The target was a toxin from Gammaproteobacteria, with this sequence: MSLFLISRAARGDLKNIAAYTQKTWGTEQRRSYIKELDRTFLFLAENPMSGTPCDYIISGLKKHRHESHTIFYENKDNSIFIVRVLHKSMDTESQLEKP

The site ran from the strand carrying F4, L5 and I6 across the helices bearing R11, L14 and K15 and I34, K35 and D38, mixing hydrophobic and charged side chains.

The binder was a nanobody, numbered sequentially along its chain, which began as: DVQLVESGGGLVQAGGSLRLSCAASGFTFEDFYMYWGRQAPGKGREWVSGISPFTGMTAYASSVKGRFTISRDNAKNTLYLQMNNLKPEDTALYYCARAYDGTRTPKLYWGQGTQVTVSS

In silico complex, binder last:
């Protein structure tokens, strides 16, 4: 049984996504989209091998696209670790290679 | 500093109910995913339930789904676990948890725990 954990950076990403979505499309769309992301985190925790490998960035990193955002995560023992949630237009390598 | 203080544990007969509480301080509680975990004697710590700060969406380990309900009260900085239809295999030290900020290594910030003992 797997758990998902959210990194500090990913929590910031989610707050930014929520703020943008609310400003652009209103409160109901914000709630709906964030709920979809939460459900996708649960799906990945139950199916940790379903993501696409991103070893060229970080060994063991995987990615999964949800609508306009890509979820980057690592598979740890009894959990997955959500590293970042980045808009599809962002420069993935520069966003992920920061310390 | 971050503190998580669990309470509400005790001795209960199989089929009974308990409600656990976790008082949180030292961080912006409403911004964090919160979790319950447990550790039975002689076993490793296992995940029980989690709750999203953004939507309130909940998740449960299959062994407790339908019997346990996680909830939060952001105004009181308190996390709850309602445990119904308790079974002897639910006997464990129950911990409230938050993800540890500032590291890439996934770690949970655990409270001290509250003991739940279910007699057959």
């Amino acid at each position: 049984m797997s758990l998902f954990l959210i990194s500090r950076a990913a929590r910031g990403d989610l707050k930014n996504i929520a703020a943008y979505t609310q400003k652009t499309w209103g409160t109901e769309q914000r709630r709906s989209y964030i709920k979809e992301l939460d459900r996708t985190f649960l799906f990945l925790a139950e199916n940790p091998m379903s993501g696409t490998p991103c070893d060229y960035i970080i060994s063991g990193l995987k990615k999964h696209r949800h609508e306009s955002h890509t979820i980057f995560y690592e598979n740890k023992d009894n959990s997955i670790f959500i590293v970042r949630v980045l808009h599809k237009s962002m420069d993935t390598e520069s966003q992920l290679e920061k310390p | 500093d971050v503190q998580l203080v669990e309470s509400g544990g005790g001795l209960v007969q199989a089929g009974g109910s308990l409600r656990l509480s976790c008082a949180a301080s030292g961080f912006t509680f409403e911004d964090f995913y919160m979790y319950w975990g447990r550790q039975a004697p002689g076993k490793g710590r296992e995940w029980v339930s989690g709750i999203s700060p953004f939507t309130g969406m909940t998740a449960y380990a299959s062994s407790v789904k339908g019997r346990f309900t996680i909830s939060r009260d952001n105004a009181k900085n308190t996390l709850y676990l309602q445990m119904n239809n308790l079974k002897p295999e639910d006997t464990a030290l129950y911990y409230c948890a938050r993800a540890y900020d500032g590291t890439r290594t996934p770690k949970l910030y655990w409270g001290q725990g509250t003991q739940v003992t279910v007699s057959s």

All structures and binding outcomes described here were computed, and none was measured. In the starting model, binder CDR1 reached both the strand and the helices, CDR2 lay around target D38, and CDR3 formed salt bridges with target R11 and E74. Each mutant was built on and compared with the template, meaning the best design up to that point.

The binder edit Y35->M, in CDR1, greatly reduced predicted binding. The tyrosine had hydrogen-bonded to the backbone of target F4 and rested against target L5, whereas the mutant could not be placed reliably. Methionine is hydrophobic but has neither a ring nor a hydroxyl, so it probably could not anchor the binder to the strand.

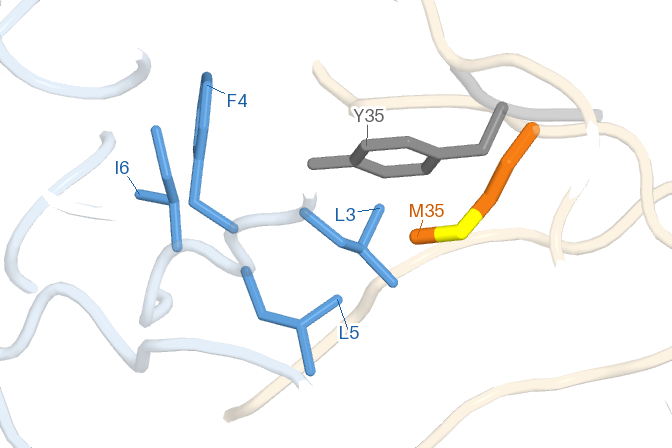
Y35->M beside target L3, F4, L5 and I6, with the old side chain gray, the new one orange and target residues blue. These views use one predicted model apiece and draw its polar contacts as dashes; the description keeps to bonds found in a majority of the models.

A mutant combining D31->P, T55->V and K107->T scored below the template. Binder D31 had formed a salt bridge with target K15, and binder T55 had touched target I34 and K35 while hydrogen-bonding to D38. Binder K107 had no lasting contact. The mutant gave no dependable pose. Neither proline nor valine can supply those polar bonds, a plausible cause, although the edits were not separated.

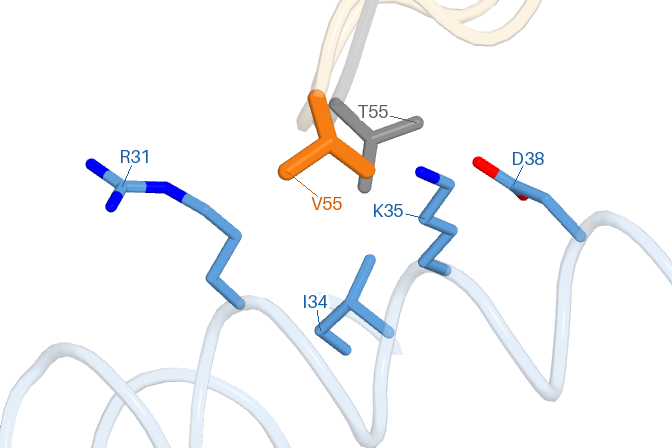
T55->V beside target R31, I34, K35 and D38.

Y33->I gave a far poorer predicted binder. This CDR1 tyrosine had lain against target F4, I6 and L14 and hydrogen-bonded to target D38. The mutant's position on the toxin was uncertain, but a shorter, branched side chain without a hydroxyl was unlikely to serve both the hydrophobic patch and the acid beside it.

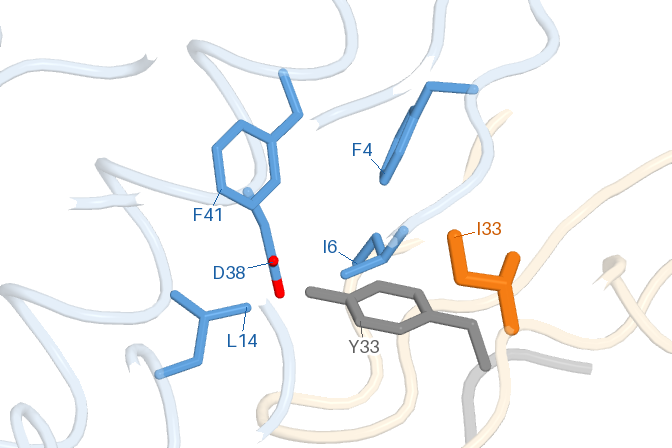
Y33->I among target F4, I6, L14, D38 and F41.

With P53->F, T55->S and M57->F together in CDR2, predicted affinity was higher. Binder P53 had made no consistent contact, whereas F53 lay against target R11, L14 and K15. Binder S55 retained the threonine's contacts, including the hydrogen bond to target D38, and added a backbone hydrogen bond with target R31. Binder F57 covered target D38, R39 and L42 as methionine had, and also reached F4 and K35. Nearby, binder F54 traded target L14 for A18 and gained a backbone hydrogen bond with target R31. The new rings probably buried more of the helical surface, though no single edit could be credited. This mutant became the template.

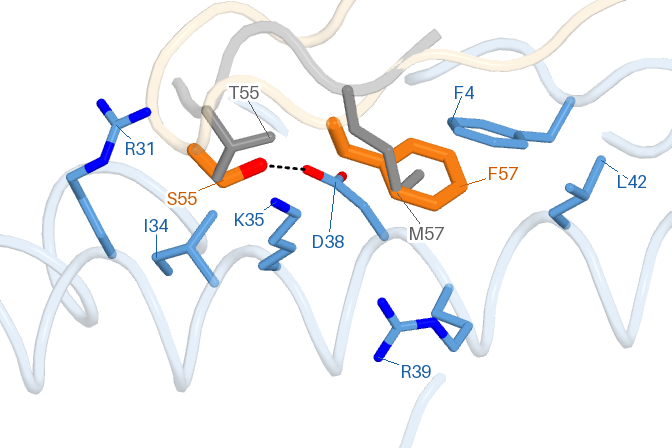
M57->F and T55->S with target F4, R31, I34, K35, D38, R39 and L42.

The pair D31->R and P106->L was predicted to be strongly deleterious. Binder R31 made a backbone hydrogen bond with target R11, but put a positive charge beside target K15 where there had been a salt bridge. In CDR3, L106 kept the proline's contacts with target K76 and F81 and added L5. Binder F54 also lost its backbone bond with target R31. Charge repulsion seemed the likeliest cause, though a cost from removing the rigid proline was also possible.

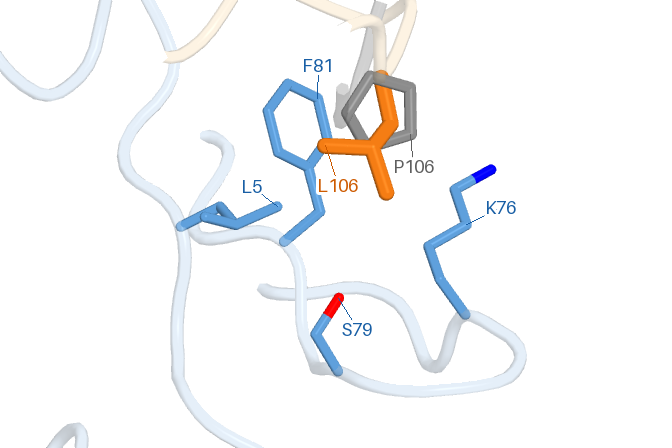
P106->L near target L5, K76, S79 and F81.

Predicted binding was reduced by F32->Y, Y35->V and G56->D. Binder Y32 rested on target R11 as before, and binder D56 only grazed target R31 and K35. Binder V35 touched target L3 but lacked the tyrosine's hydrogen bond to F4 and contact with L5. Other contacts loosened, including that of binder Y33 with target L14. As with methionine at position 35, a weaker hold on the strand was a reasonable inference.

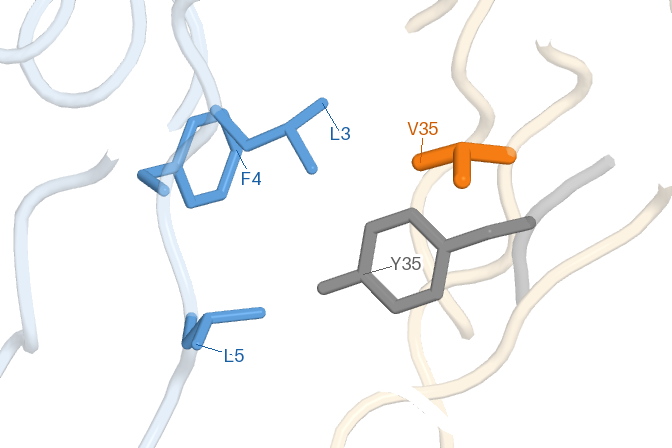
Y35->V beside target L3, F4 and L5.

The mutant carrying Y33->F, G56->N and F57->W scored far below the template. No trustworthy complex emerged, leaving only the old contacts as a guide. Phenylalanine removed the hydroxyl through which binder Y33 had bonded to target D38, and tryptophan may have overfilled the space binder F57 occupied by target F4, R39 and L42. Binder G56 had only brushed target R31. Any of the edits could have contributed.

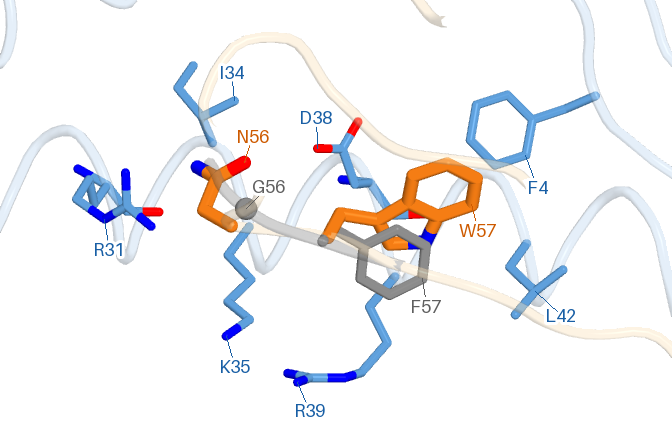
F57->W and G56->N, laid onto the template's pose, with target F4, R31, K35, D38, R39 and L42.

Predicted affinity was much lower with Y35->V, S52->R and G56->W. The edits removed the side chain that bonded to the backbone of target F4 and the small serine that bonded to target D38, and put a bulky ring near target R31. The mutant had no convincing placement. Arginine can pair with aspartate, but it was probably too long for a space suited to serine.

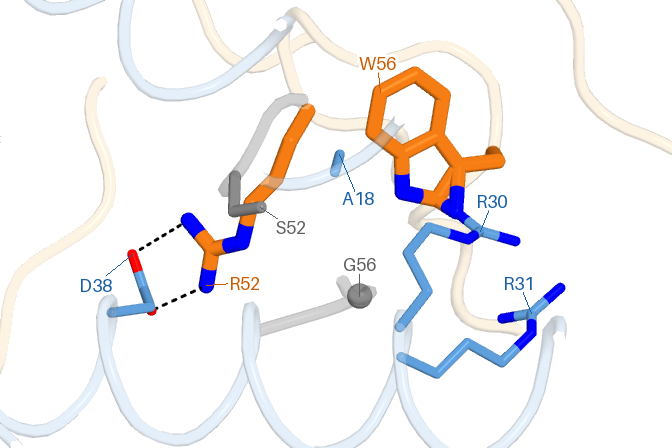
S52->R and G56->W with target A18, R30, R31 and D38.

The single edit F54->L improved predicted binding. In the template, this CDR2 phenylalanine had touched target K15 and A18 and made a backbone hydrogen bond with target R31. Leucine instead settled among target L14, A18 and I34, although binder A61 lost touch with target M1. A compact aliphatic side chain apparently fitted the hydrophobic patch between the helices better than the ring did. The edit was carried forward into the template.

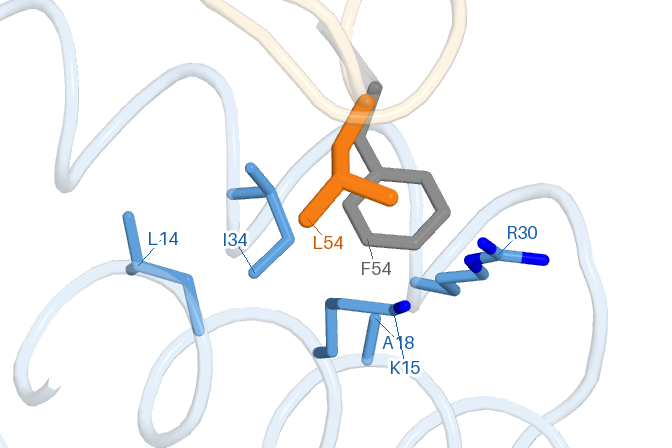
F54->L among target L14, K15, A18, R30 and I34.

At the same position, L54->N produced a poorer predicted binder. Asparagine gave up target L14, A18 and I34 and merely skimmed R30. The losses extended to the hydrogen bond between binder S52 and target D38 and the contact of binder F53 with target R11. Since asparagine is close to leucine in size but polar, the result suggested that this patch needed a hydrophobic partner.

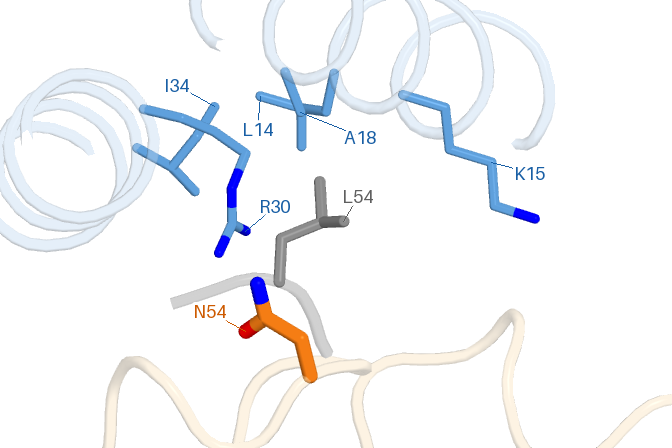
L54->N with target L14, K15, A18, R30 and I34.

A59->V was predicted to be about neutral. Both side chains touched target L42 from the end of CDR2, so the larger valine found no new partner, while binder F57 lost contact with target K35. The position seemed to tolerate a little more bulk without profiting from it, and the template kept alanine.

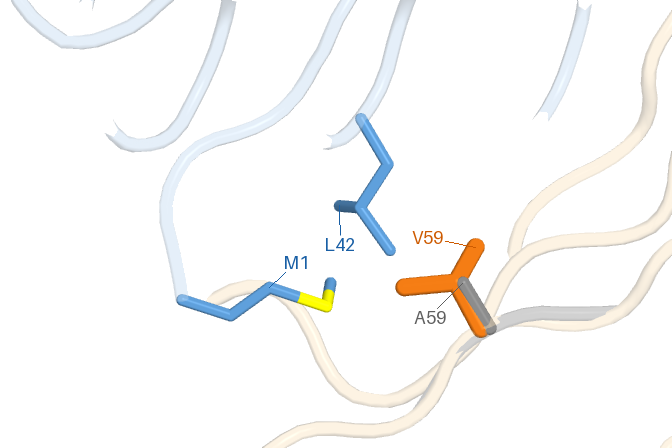
A59->V near target M1 and L42.

Together, F32->E, Y33->N and L54->W sharply lowered predicted affinity. Binder E32 replaced ring packing on target R11 with a salt bridge. Binder W54 kept the leucine's partners, reached target L37 and D38, and hydrogen-bonded to the latter. Binder N33, however, scarcely reached target F4 and I6 and no longer met L14 or D38. Losing the tyrosine plausibly outweighed the new contacts, in keeping with the effect of Y33->I alone.

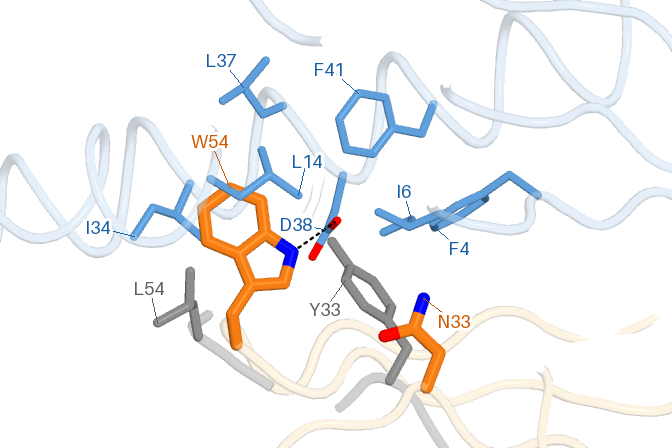
L54->W and Y33->N among target F4, I6, L14, I34, L37, D38 and F41.

The mutant with G56->D and T103->D scored above the template. Binder G56 had only brushed target R31 and K35, whereas D56 lay against K35 and formed a salt bridge with it. In CDR3, T103 had marginal contact with target S7 and F81, whereas D103 paired with target R8. Binder F53 lost target L14, and binder S55 its backbone bond with target R31. Matching acids to basic residues probably more than compensated, though their separate shares were unknown. G56->D had earlier appeared in a poorer mutant, but with different companions and without this salt bridge. Both edits joined the template.

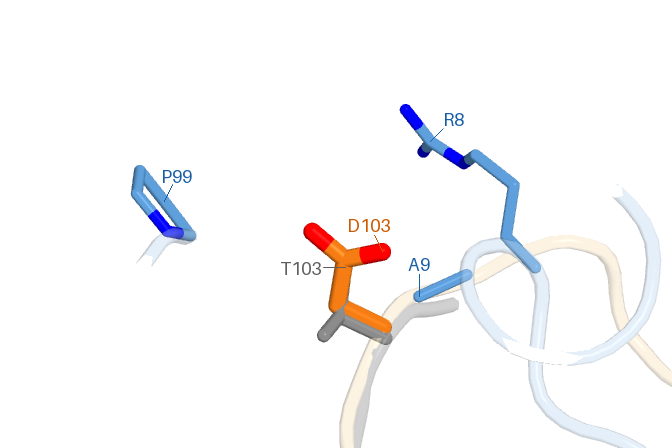
T103->D near target R8, A9 and P99.

Combining Y35->L, S55->Q and P106->M was predicted to be highly deleterious. In the template, binder Y35 had held target L3, L5 and the F4 backbone, binder S55 had bonded to target D38, and binder P106 had rested on target K76 and F81. The mutant's pose was too uncertain to read. Loss of the tyrosine was again a likely cause, and the longer glutamine or more flexible methionine may have added to it.

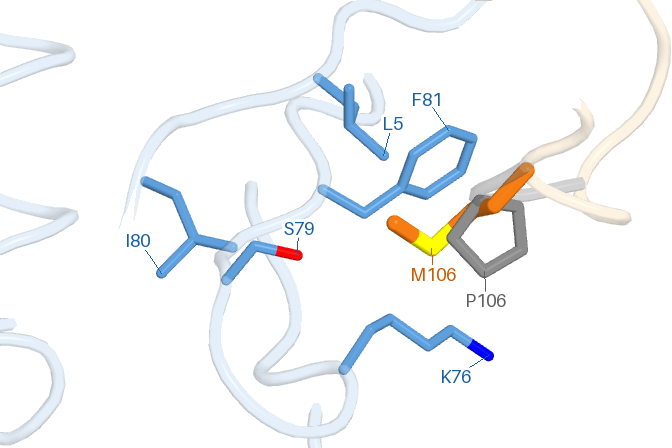
P106->M near target L5, K76, S79, I80 and F81.

D31->E, F32->Y and D101->F made a poorer predicted binder. Binder E31 kept the salt bridge with target K15 and added a salt bridge and backbone hydrogen bond with R11, on which binder Y32 still rested. In CDR3, F101 stayed against target R8 but could not replace the aspartate's salt bridge with R11. Removing an acid from this basic patch may have cost more than the glutamate recovered.

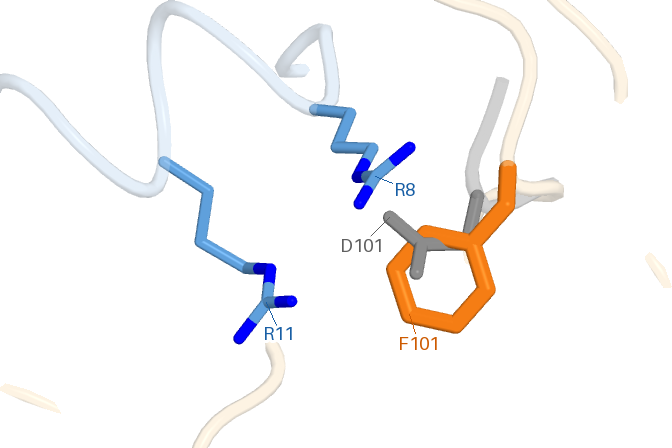
D101->F beside target R8 and R11.

On its own, S55->Y greatly reduced predicted binding. The serine had sat against target I34 and K35 and hydrogen-bonded to D38, but the tyrosine made no stable contact. Its binder neighbor L54 also lost target L14 and A18 and a backbone bond with R30. The ring was probably too large for this close approach and displaced part of CDR2.

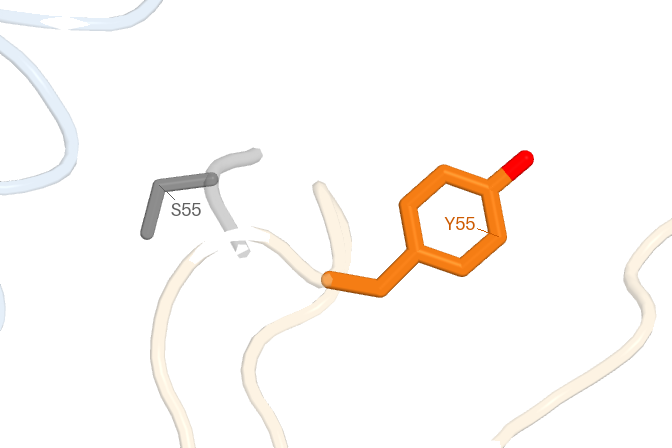
S55->Y, with the old binder laid onto the new pose and no target residue near enough to be drawn.

The CDR3 edit R104->T scored far below the template. The arginine had paired with target E74 in the starting design, but in this template it only grazed target I58, F81, V83, L96 and K98. Threonine made similarly faint contact with target K76 and F81, so the local contacts did not explain so large a drop. Farther away, binder D56 gained a salt bridge with target R30, while binder S52 lost target D38 and binder L54 lost target L14 and A18. The whole binder may have shifted.

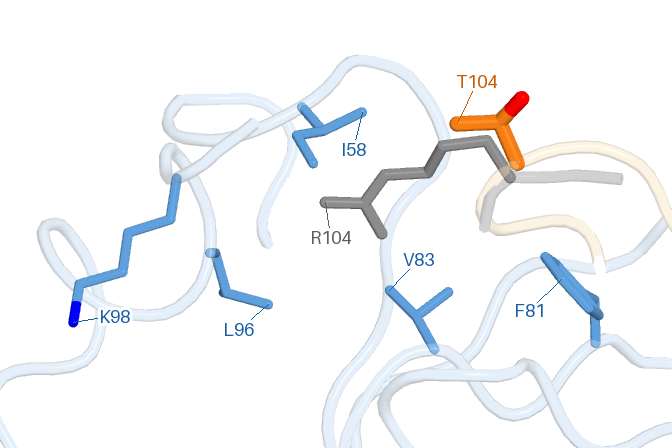
R104->T with target I58, F81, V83, L96 and K98.

The best design overall carried P53->F, F54->L, T55->S, G56->D, M57->F and T103->D. It was a far better predicted binder than the start, with a confidently modelled interface, and had this sequence: DVQLVESGGGLVQAGGSLRLSCAASGFTFEDFYMYWGRQAPGKGREWVSGISFLSDFTAYASSVKGRFTISRDNAKNTLYLQMNNLKPEDTALYYCARAYDGDRTPKLYWGQGTQVTVSS

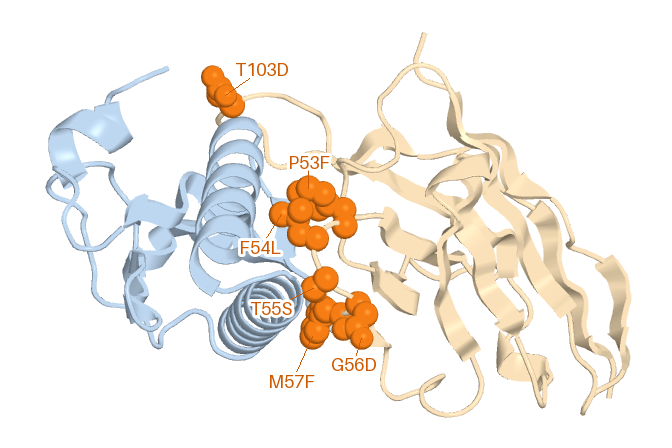
The whole final complex, with the target pale blue, the binder pale orange and the side chains that differ from the start as orange spheres.

The predictions favored a binder anchored by tyrosines at positions 33 and 35, whose rings met hydrophobic surface while their hydroxyls reached target D38 and the F4 backbone. In CDR2 they favored small hydroxyl side chains at 52 and 55 beside target D38, leucine at 54 between the helices, and phenylalanines at 53 and 57, the latter pair supported only as part of a combined change. Around this core, acids at binder positions 31, 56, 101 and 103 complemented target K15, K35, R11 and R8, respectively. The predictions argued against replacing either tyrosine, putting a small polar residue at 54 or a bulky one at 55, and probably against a positive charge facing target K15. They also favored keeping binder R104, whose sparse contacts understated its computed importance.